Antibody variants against the gamma subunit of alkene monooxygenase

A phenylalanine on a loop stands out at this site, surrounded by side chains from both antibody chains. The target is the gamma subunit of the oxygenase component of a bacterial alkene monooxygenase system, and the binder is an antibody Fv. Every structure and binding outcome here is computed rather than measured.

Target sequence: MSLFPIVGRFVGDFVPHLVAVDTSDTIDQIAEKVAVHTVGRRLPPDPTATGYEVLLDGETLDGGATLEAIMTKREMLPLQWFDVRFKK

Starting antibody: VH: QVQLVQSGAEVKKPGASVKVSCKGSGYTFTDDIIHWVRQAPGQRLEWIGEIDPKYDVPYYNQKFKGRVTLTVDISASTAYMELSSLRSEDTAVYYCARIKKTLSPSYGMDVWGQGTLVTVSS VL: DVVMTQSPLSLPVTPGEPASISCRSSQSLLDDDVGILLNWYLQKPGQSPQLLIYGGSNRFSGVPDRFSGSGSGTDFTLKISRVEAEDVGVYYCMQALKLPFTFGQGTKVEIK

Structure prediction before any mutation:
């Protein structure tokens, strides 16, 4: 496990955030680390949401996958942009 | 140059709907959030809602939820605002504007459309 | 919703003189992640609004240095050090802390 910097964008927020994550984090854990910067701040919580969805280059990622598992299947540089939205 | 160009003025009867378009150019349309703001005669600016064009995700001012629908056509680099069940108090100039998604200190609405006058009269 | 209150609502000025516009919010506009989420706009006669100041005090690109923004928390000020004829119009503050975004009533600046 090791620290890995990403850029997190919550869909609907105009502010992307620099977020430090761990390569052992699941995609769902990364989503939570991004969401805390937006939900309950610029955007309200969504009580109908069942969680968060994470997209990388438009592709929905498996929430149970670890970041390191994703990284073994694709080249990923620090400051990779992750989009996060409410899962409906 | 970065521009937002809106559709022309509309005259509507009460109960009708209006759909205003906002075409972006000079930037990557899906990079930024489109906001809609109106100004009734002699009144302050009023925020209607926003839409993130990348994922077609809108957020609405609750005052308008149920009557307003925000959509995008990415292939045309165009956002739309549709307001239904029009009343005379909906007479206003309607603006689109964008806010950049950037790591720098957050900008406000740095590009505005020219405005679209919607007149609702019997 | 966050309530934004401007004063004065009308501000006649003599060219070359300073002007000062106050904006107050019903809650702090400081986000501990992002900073101050207060913007100033000018709407010149017959035009769309234009961004002057973002983040409470940062001049937007192309805005003359006679415009300055200050304040924090709930109290904000826009100053024009030497008013010019081209500065006439209605000035609005806006909070971007949370949706829905809300504007002040506007301050009409005009040459007397």
């Amino acid at each position: 496990m090791s620290l890995f910097p990403i850029v997190g964008r919550f869909v609907g927020d105009f502010v992307p955030h620099l977020v430090a994550v761990d390569t052992s984090d699941t995609i769902d854990q990364i989503a939570e680390k991004v969401a805390v910067h937006t939900v309950g701040r610029r955007l309200p919580p969504d009580p109908t949401a069942t969680g968060y969805e994470v997209l990388l280059d438009g592709e929905t990622l498996d929430g149970g996958a670890t970041l390191e598992a994703i990284m073994t299947k694709r080249e990923m540089l620090p400051l990779q942009w992750f989009d996060v939205r409410f899962k409906k | 140059q970065v521009q937002l160009v809106q559709s022309g003025a509309e005259v509507k009867k009460p109960g009708a709907s209006v759909k205003v378009s906002c075409k972006g150019s000079g930037y990557t349309f899906t990079d930024d959030i489109i906001h809609w703001v109106r100004q009734a005669p002699g009144q302050r600016l009023e925020w209607i809602g926003e839409i993130d064009p990348k994922y077609d995700v809108p957020y609405y001012n609750q005052k308008f939820k149920g009557r307003v629908t925000l959509t995008v056509d990415i292939s045309a680099s165009t956002a739309y605002m549709e307001l239904s069940s029009l009343r005379s108090e909906d007479t206003a100039v309607y603006y689109c504007a964008r806010i950049k998604k950037t790591l720098s200190p957050s900008y406000g609405m740095d590009v505005w459309g020219q405005g679209t006058l919607v007149t609702v009269s019997s | 919703d966050v309530v934004m209150t401007q004063s004065p609502l009308s501000l006649p000025v003599t060219p070359g003189e300073p002007a000062s516009i106050s904006c107050r919010s019903s809650q702090s506009l400081l986000d501990d992640d992002v900073g101050i989420l207060l913007n100033w706009y000018l709407q010149k006669p017959g035009q769309s609004p234009q961004l002057l100041i973002y983040g409470g005090s940062n001049r937007f690109s192309g805005v003359p240095d006679r415009f300055s923004g200050s304040g924090s928390g709930t109290d904000f000020t826009l100053k024009i050090s030497r008013v010019e004829a081209e500065d006439v119009g209605v000035y609005y503050c806006m909070q971007a802390l949370k949706l829905p975004f809300t504007f002040g009533q506007g301050t009409k600046v005009e040459i007397k």

Numbering runs sequentially along each chain. Antibody residues are marked heavy or light, and that phenylalanine is target Phe14. Each step is compared with the parent sequence, meaning the best design so far.

Problem: Step 1 changes heavy aspartate 52 to tyrosine and heavy threonine 102 to glutamine. The aspartate, in CDR-H2, rests against target Val11, while the threonine, in CDR-H3, grazes target Phe14 and Pro16. How does the pair fare?

Solution: Predicted affinity decreases, and the parent sequence stays. The variant cannot be placed reliably on the target, so its contacts are unknown. A bulky ring may crowd the Val11 loop, but either change could be responsible.

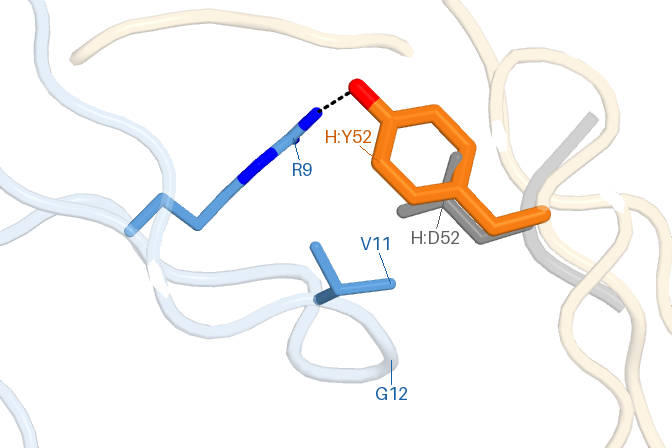
Heavy aspartate 52 to tyrosine, with the old side chain gray, the new one orange, and target Arg9, Val11 and Gly12 blue. The close-ups each come from a single predicted structure, whose polar contacts are dashed; a bond that most other predictions lack is treated as absent in the text.

Problem: Step 2 changes heavy proline 58 to alanine and heavy isoleucine 99 to methionine. The CDR-H2 proline has no stable contact, and the CDR-H3 isoleucine lies against target Phe14. What follows?

Solution: The pair is predicted to be harmless, but is not kept. Methionine still meets Phe14, probably because it is also hydrophobic. Heavy Asp52 gains a hydrogen bond to the target backbone while heavy Tyr59 loses one.

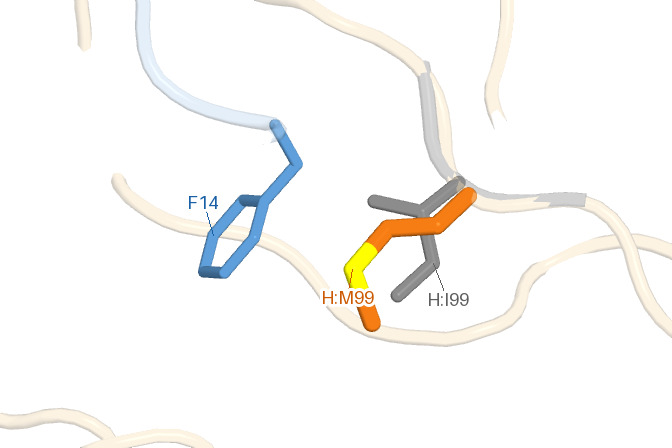
Heavy isoleucine 99 to methionine, beside target Phe14.

Problem: Step 3 changes heavy tyrosine 55 to threonine in CDR-H2. The tyrosine touches target Val11, Leu55 and Asp83 and hydrogen-bonds to that aspartate. What does a smaller hydroxyl-bearing residue do?

Solution: The modelled interaction gets weaker, and the change is dropped. No trustworthy pose emerges, but threonine is probably too short to cover the hydrophobic patch and reach Asp83.

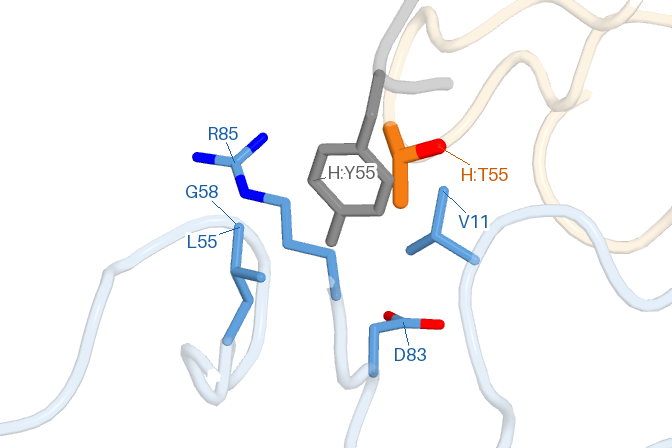
Heavy tyrosine 55 to threonine, with target Val11, Leu55, Asp83 and Arg85.

Problem: Step 4 changes heavy lysine 100 to tyrosine and light aspartate 32 to alanine. The CDR-H3 lysine brushes target Phe14, and the CDR-L1 aspartate forms a salt bridge with target Arg41. What is the result?

Solution: Predicted affinity holds level, and the parent sequence stays. Tyrosine also only brushes Phe14, the salt bridge disappears, and heavy Asp52 gains a hydrogen bond to the target Gly12 backbone. The bridge may be dispensable because light Asp31 and Asp33 also pair with Arg41.

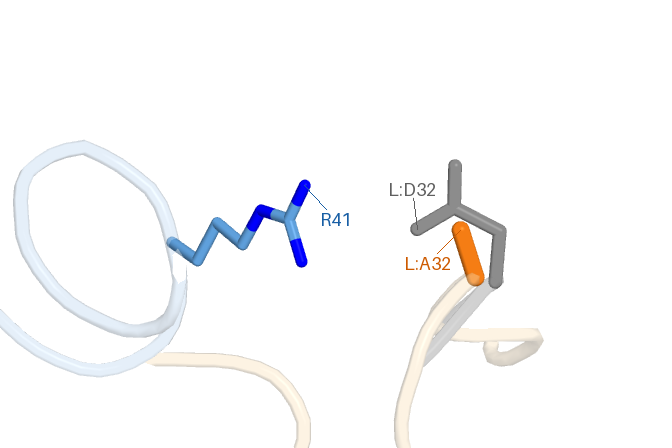
Light aspartate 32 to alanine, near target Arg41.

Problem: Step 5 changes heavy tyrosine 55 to tryptophan and light aspartate 33 to leucine. The tyrosine contacts target Val11, Leu55 and Asp83, while the CDR-L1 aspartate hydrogen-bonds to target His37 and pairs with Arg41. How does this variant compare?

Solution: It scores below the parent sequence and is set aside. Its placement is uncertain. Tryptophan lacks the tyrosine hydroxyl and leucine cannot replace the aspartate's polar bonds, so either could contribute.

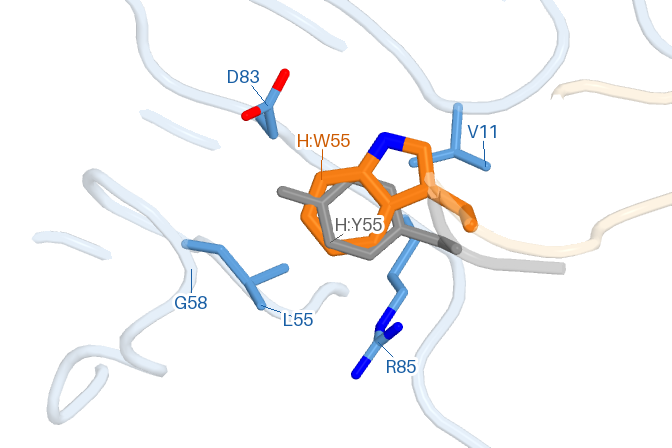
Heavy tyrosine 55 to tryptophan, with target Val11, Leu55, Asp83 and Arg85.

Problem: Step 6 changes light phenylalanine 101 to tyrosine in CDR-L3, where the ring sits against target Phe14. Does an added hydroxyl matter?

Solution: The variant scores about level with the parent sequence, which stays. Tyrosine keeps the Phe14 contact, suggesting that either aromatic ring serves.

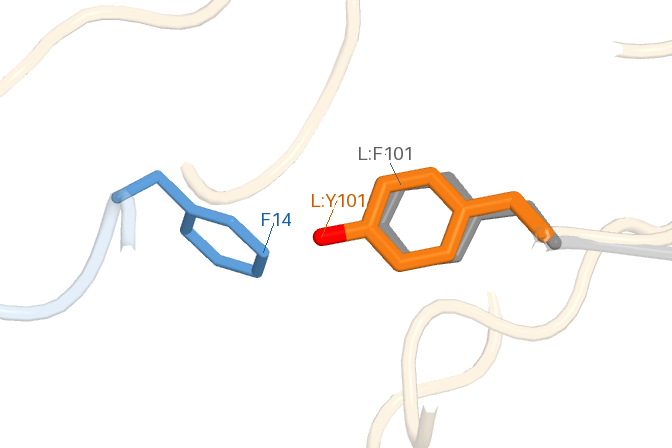
Light phenylalanine 101 to tyrosine, beside target Phe14.

Problem: Step 7 changes heavy isoleucine 33 to leucine in CDR-H1. The isoleucine lies along target Gly12, Asp13 and Phe14. What does moving the side chain's branch do?

Solution: Predicted affinity increases, and this variant becomes the parent sequence. Leucine rests on Phe14 alone, so the contacts do not explain the gain. Branching farther from the backbone may let it fit the target loop with less strain.

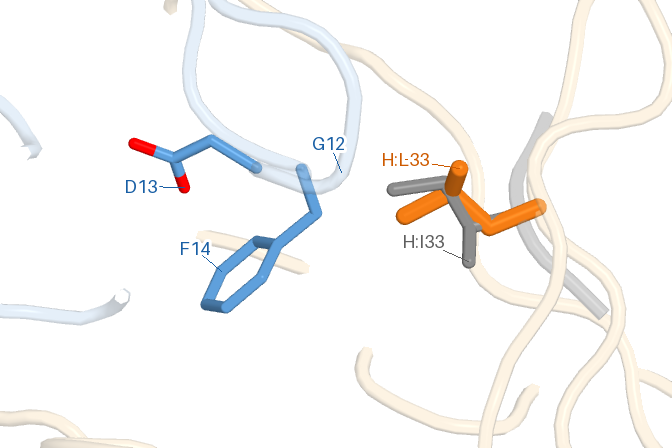
Heavy isoleucine 33 to leucine, with target Gly12, Asp13 and Phe14.

Problem: Step 8 changes light aspartate 32 to glutamate. The aspartate forms a salt bridge with target Arg41. How does a longer acid fare?

Solution: The change is predicted to be harmless and is not adopted. Glutamate makes only glancing contact with Arg41, again suggesting that this particular bridge adds little.

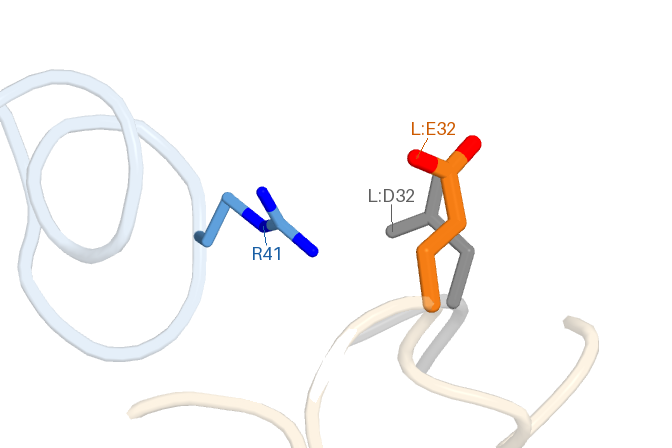
Light aspartate 32 to glutamate, near target Arg41.

Problem: Step 9 changes heavy leucine 103 to valine in CDR-H3, where the leucine leans on target Pro16. What comes of shortening it?

Solution: The modelled interaction is about as strong as before, and leucine stays. Valine has no lasting target contact, and heavy Lys101 is no longer close to the like charge of target Arg9. Lost packing and eased repulsion may offset each other.

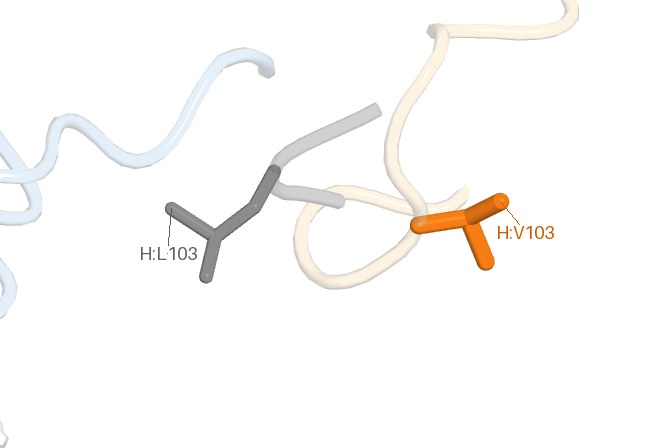
Heavy leucine 103 to valine, with the old binder laid onto the new pose and no target residue near enough to draw.

Problem: Step 10 changes light leucine 99 to valine in CDR-L3. The leucine touches target Leu43, and its backbone hydrogen-bonds to that of target Arg42. Does the prediction shift?

Solution: Predicted affinity is essentially unchanged, so the parent sequence stays. Both contacts survive, plausibly because the bond needs only the main chain and valine remains hydrophobic.

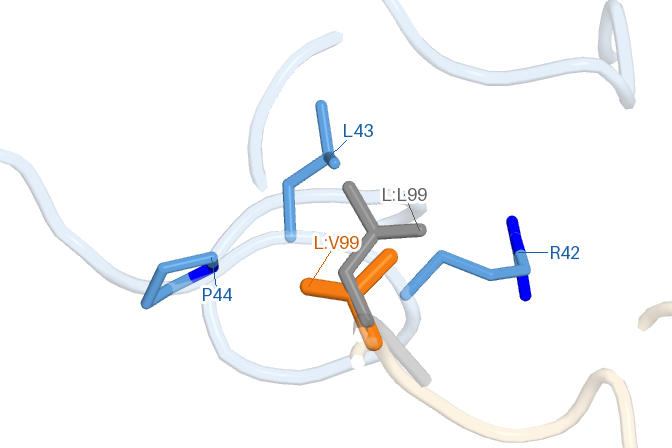
Light leucine 99 to valine, with target Arg42, Leu43 and Pro44.

Problem: Step 11 changes heavy aspartate 32 to alanine and light leucine 97 to valine. The CDR-H1 aspartate has no consistent target contact, and the CDR-L3 leucine skims target Arg41 and Arg42. What happens?

Solution: The pair is predicted to be helpful, and both changes enter the parent sequence. Neither residue gains a contact, but heavy Asp52 now forms a salt bridge with target Arg9, and heavy Lys54 no longer sits near that arginine. The benefit may come indirectly from better charge pairing, though neither change can be credited alone.

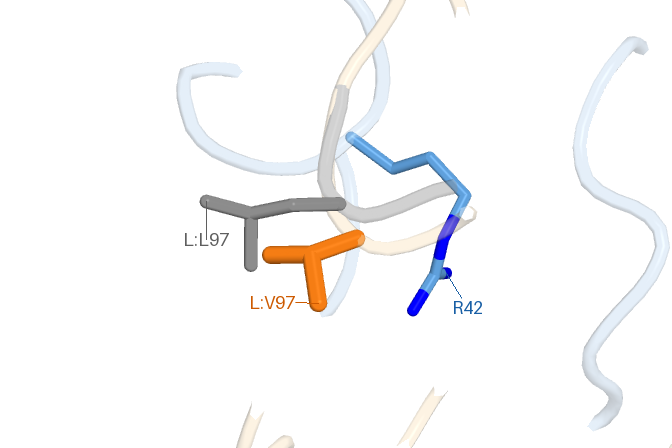
Light leucine 97 to valine, near target Arg42.

Problem: Step 12 changes heavy isoleucine 99 to leucine, at a position pressed against target Phe14. How does the isomer compare?

Solution: It scores about the same as the parent sequence and is not kept. Like methionine earlier, leucine maintains the contact, so this position seems to accept several hydrophobic shapes.

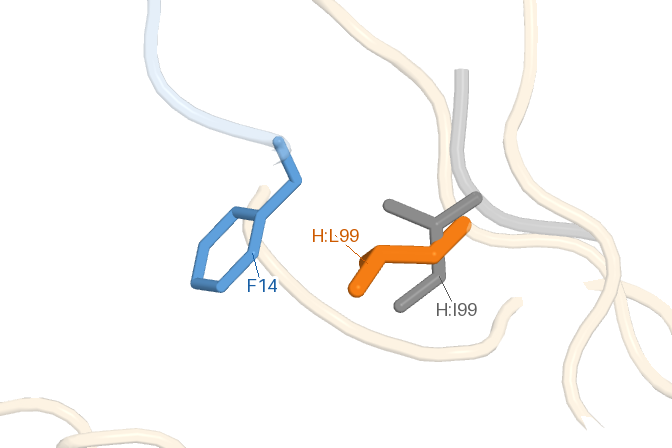
Heavy isoleucine 99 to leucine, beside target Phe14.

Problem: Step 13 changes heavy leucine 33 to tyrosine and heavy tyrosine 55 to histidine. The leucine meets target Phe14, and the existing tyrosine meets target Val11, Leu55 and Asp83. What do the new rings do?

Solution: Predicted affinity decreases sharply, and both changes are dropped. Histidine keeps the old contacts, including the Asp83 hydrogen bond. Heavy Tyr33 lies along target Gly12 through Phe14 and hydrogen-bonds to the Gly12 and Asp13 backbone, while heavy Asp52 loses its bridge to target Arg9. That loss, crowding by tyrosine or the smaller histidine ring could contribute, but the contacts do not readily explain so large a fall.

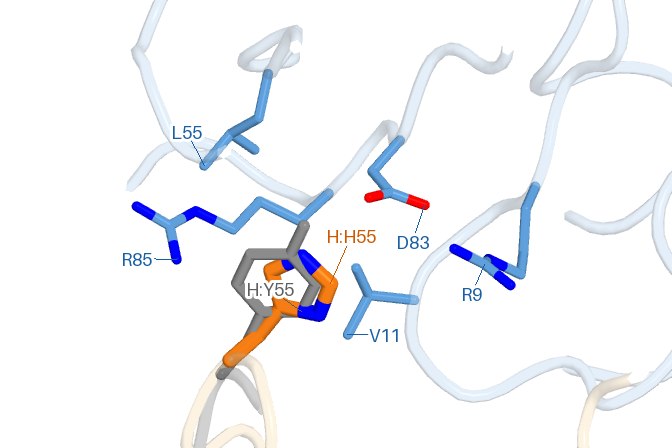
Heavy tyrosine 55 to histidine, with target Arg9, Val11, Leu55 and Asp83.

Problem: Step 14 changes heavy serine 106 to methionine and light leucine 99 to arginine. The CDR-H3 serine touches target Phe14, while the leucine touches target Leu43 and shares a backbone hydrogen bond with Arg42. What is the effect?

Solution: The modelled interaction gets much weaker, and the parent sequence stays. There is no dependable pose to inspect. The new arginine may be repelled by target Arg41 and Arg42, or methionine may crowd Phe14.

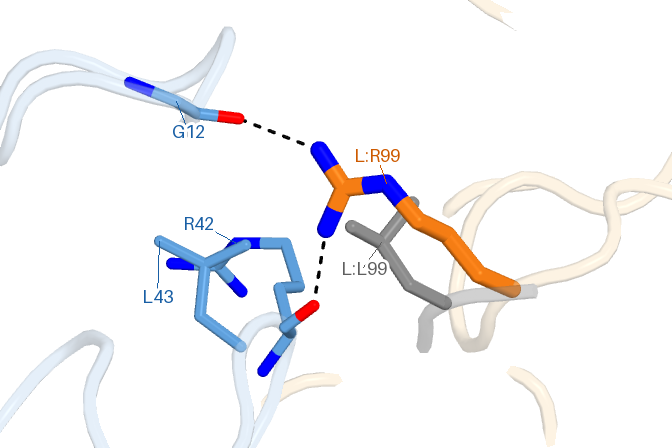
Light leucine 99 to arginine, with target Gly12, Arg42 and Leu43.

Problem: Step 15 changes heavy tyrosine 55 to aspartate. The tyrosine spans target Val11 and Leu55 and hydrogen-bonds to Asp83. How does an acid fare here?

Solution: The change is predicted to be very harmful and is discarded. Of those contacts, only Val11 remains. Elsewhere, heavy Tyr59 loses its hydrogen bond and the packing around target Phe14 rearranges. As with threonine, lost reach is a likely cause, perhaps compounded by a negative charge near Asp83.

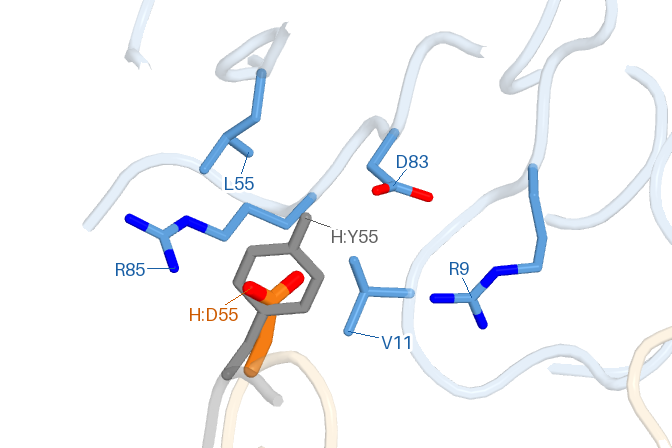
Heavy tyrosine 55 to aspartate, with target Arg9, Val11, Leu55 and Asp83.

Problem: Step 16 changes heavy tyrosine 59 to leucine in CDR-H2. The tyrosine hydrogen-bonds to the target Val11 backbone and rests on Gly12, Leu43 and Pro44. What does an aliphatic replacement do?

Solution: The variant scores far below the parent sequence and is dropped. Leucine retains Gly12 and Leu43 but loses Pro44 and the hydrogen bond, and light Asp33 loses a hydrogen bond to target His17. The ring and hydroxyl together probably help seat the antibody.

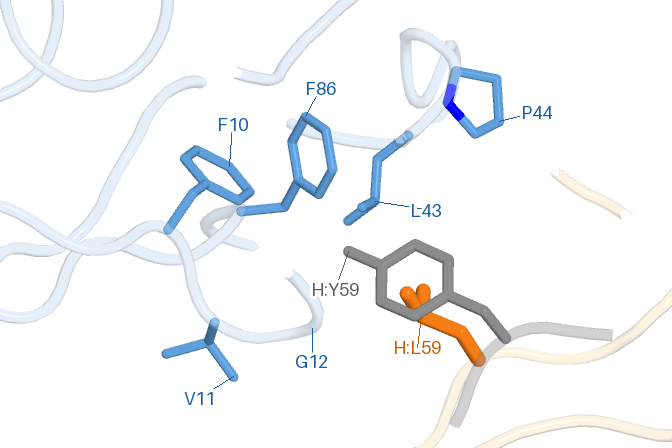
Heavy tyrosine 59 to leucine, with target Val11, Gly12, Leu43 and Pro44.

Problem: Step 17 changes heavy lysine 101 to isoleucine in CDR-H3. The lysine lies against target Arg9, with their positive charges close together. What follows?

Solution: Predicted affinity increases greatly, and this variant becomes the parent sequence. Isoleucine still touches Arg9 and also meets target Trp81. Heavy Leu33 adds contacts with target Gly12 and Asp13, and heavy Asp52 hydrogen-bonds to the Gly12 backbone. The gain likely comes from exchanging charge repulsion for hydrophobic packing.

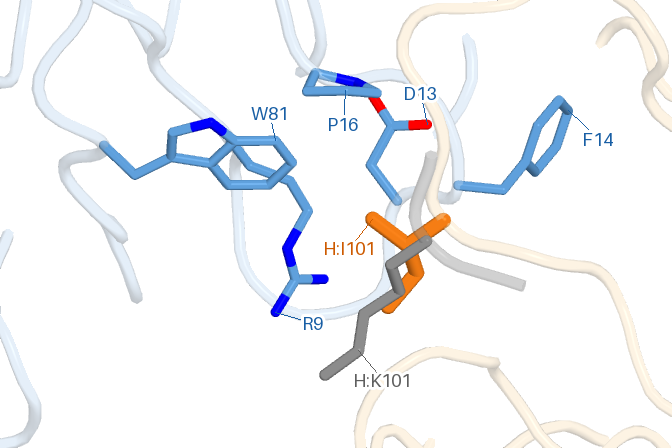
Heavy lysine 101 to isoleucine, with target Arg9, Phe14, Pro16 and Trp81.

Problem: Step 18 changes heavy glutamate 50 to arginine and heavy lysine 54 to arginine, both in CDR-H2. The glutamate touches target Gly12, and the lysine forms a salt bridge with target Asp83. How does the pair compare?

Solution: The modelled interaction gets weaker, so neither change is kept. Heavy Arg54 preserves the bridge, and heavy Arg50 hydrogen-bonds to the Gly12 backbone. However, heavy Tyr59 and light Leu99 lose their bonds to the target backbone, and light Leu37 leaves target Phe14. The longer residue at heavy 50 may disturb the fit, although its effect is not isolated.

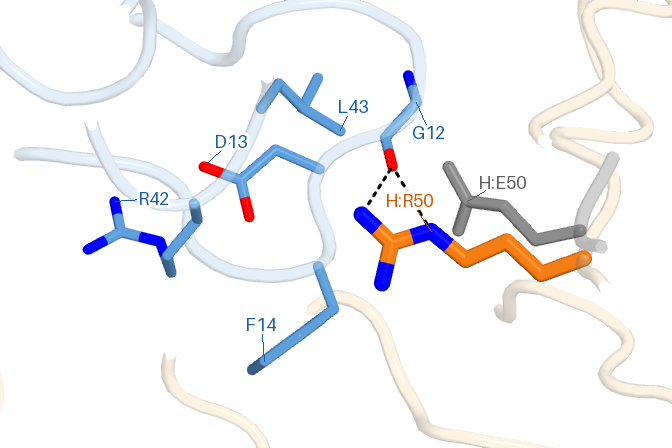
Heavy glutamate 50 to arginine, with target Gly12, Phe14, Arg42 and Leu43.

The best design overall comes from step 17, with predicted affinity far above that of the start. It carries heavy aspartate 32 to alanine, heavy isoleucine 33 to leucine, heavy lysine 101 to isoleucine and light leucine 97 to valine.

Final antibody: VH: QVQLVQSGAEVKKPGASVKVSCKGSGYTFTDALIHWVRQAPGQRLEWIGEIDPKYDVPYYNQKFKGRVTLTVDISASTAYMELSSLRSEDTAVYYCARIKITLSPSYGMDVWGQGTLVTVSS VL: DVVMTQSPLSLPVTPGEPASISCRSSQSLLDDDVGILLNWYLQKPGQSPQLLIYGGSNRFSGVPDRFSGSGSGTDFTLKISRVEAEDVGVYYCMQAVKLPFTFGQGTKVEIK

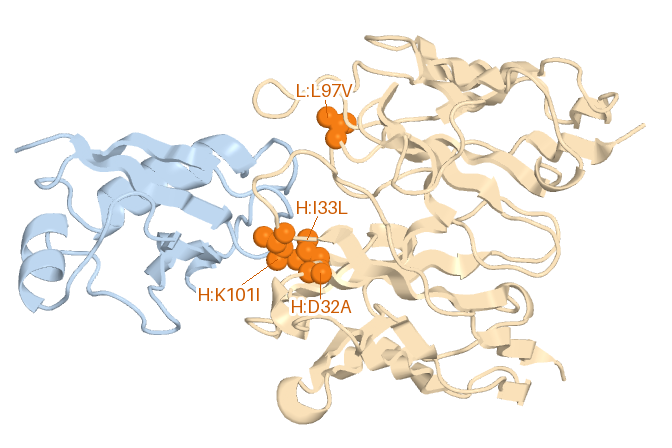
The whole final complex, with the target pale blue, the binder pale orange and side chains that differ from the start as orange spheres.

Against this target, the predictions favor a hydrophobic collar around Phe14, built from heavy Leu33, Ile99 and Tyr107 and light Leu37 and Phe101. Heavy 99 and light 101 tolerate similar side chains, while heavy 33 prefers leucine to isoleucine. At heavy 101, beside target Arg9 and Trp81, hydrophobic isoleucine is strongly favored over lysine.

The predictions also favor tyrosine at heavy 55 and 59, where each combines ring packing with a hydrogen bond. Complementary charges complete the modelled interface: heavy Asp52 with target Arg9, heavy Lys54 with target Asp83, and light Asp31 and Asp33 with the target's Arg41 and Arg42 loop. Light 32 is more permissive, and light 99 accepts leucine or valine against target Leu43.

The clearest things to avoid are small or aliphatic replacements for those two tyrosines and positive charge next to target Arg9. Paired changes also argue, less firmly, against bulky residues at heavy 33, 50 and 52 and against arginine at light 99.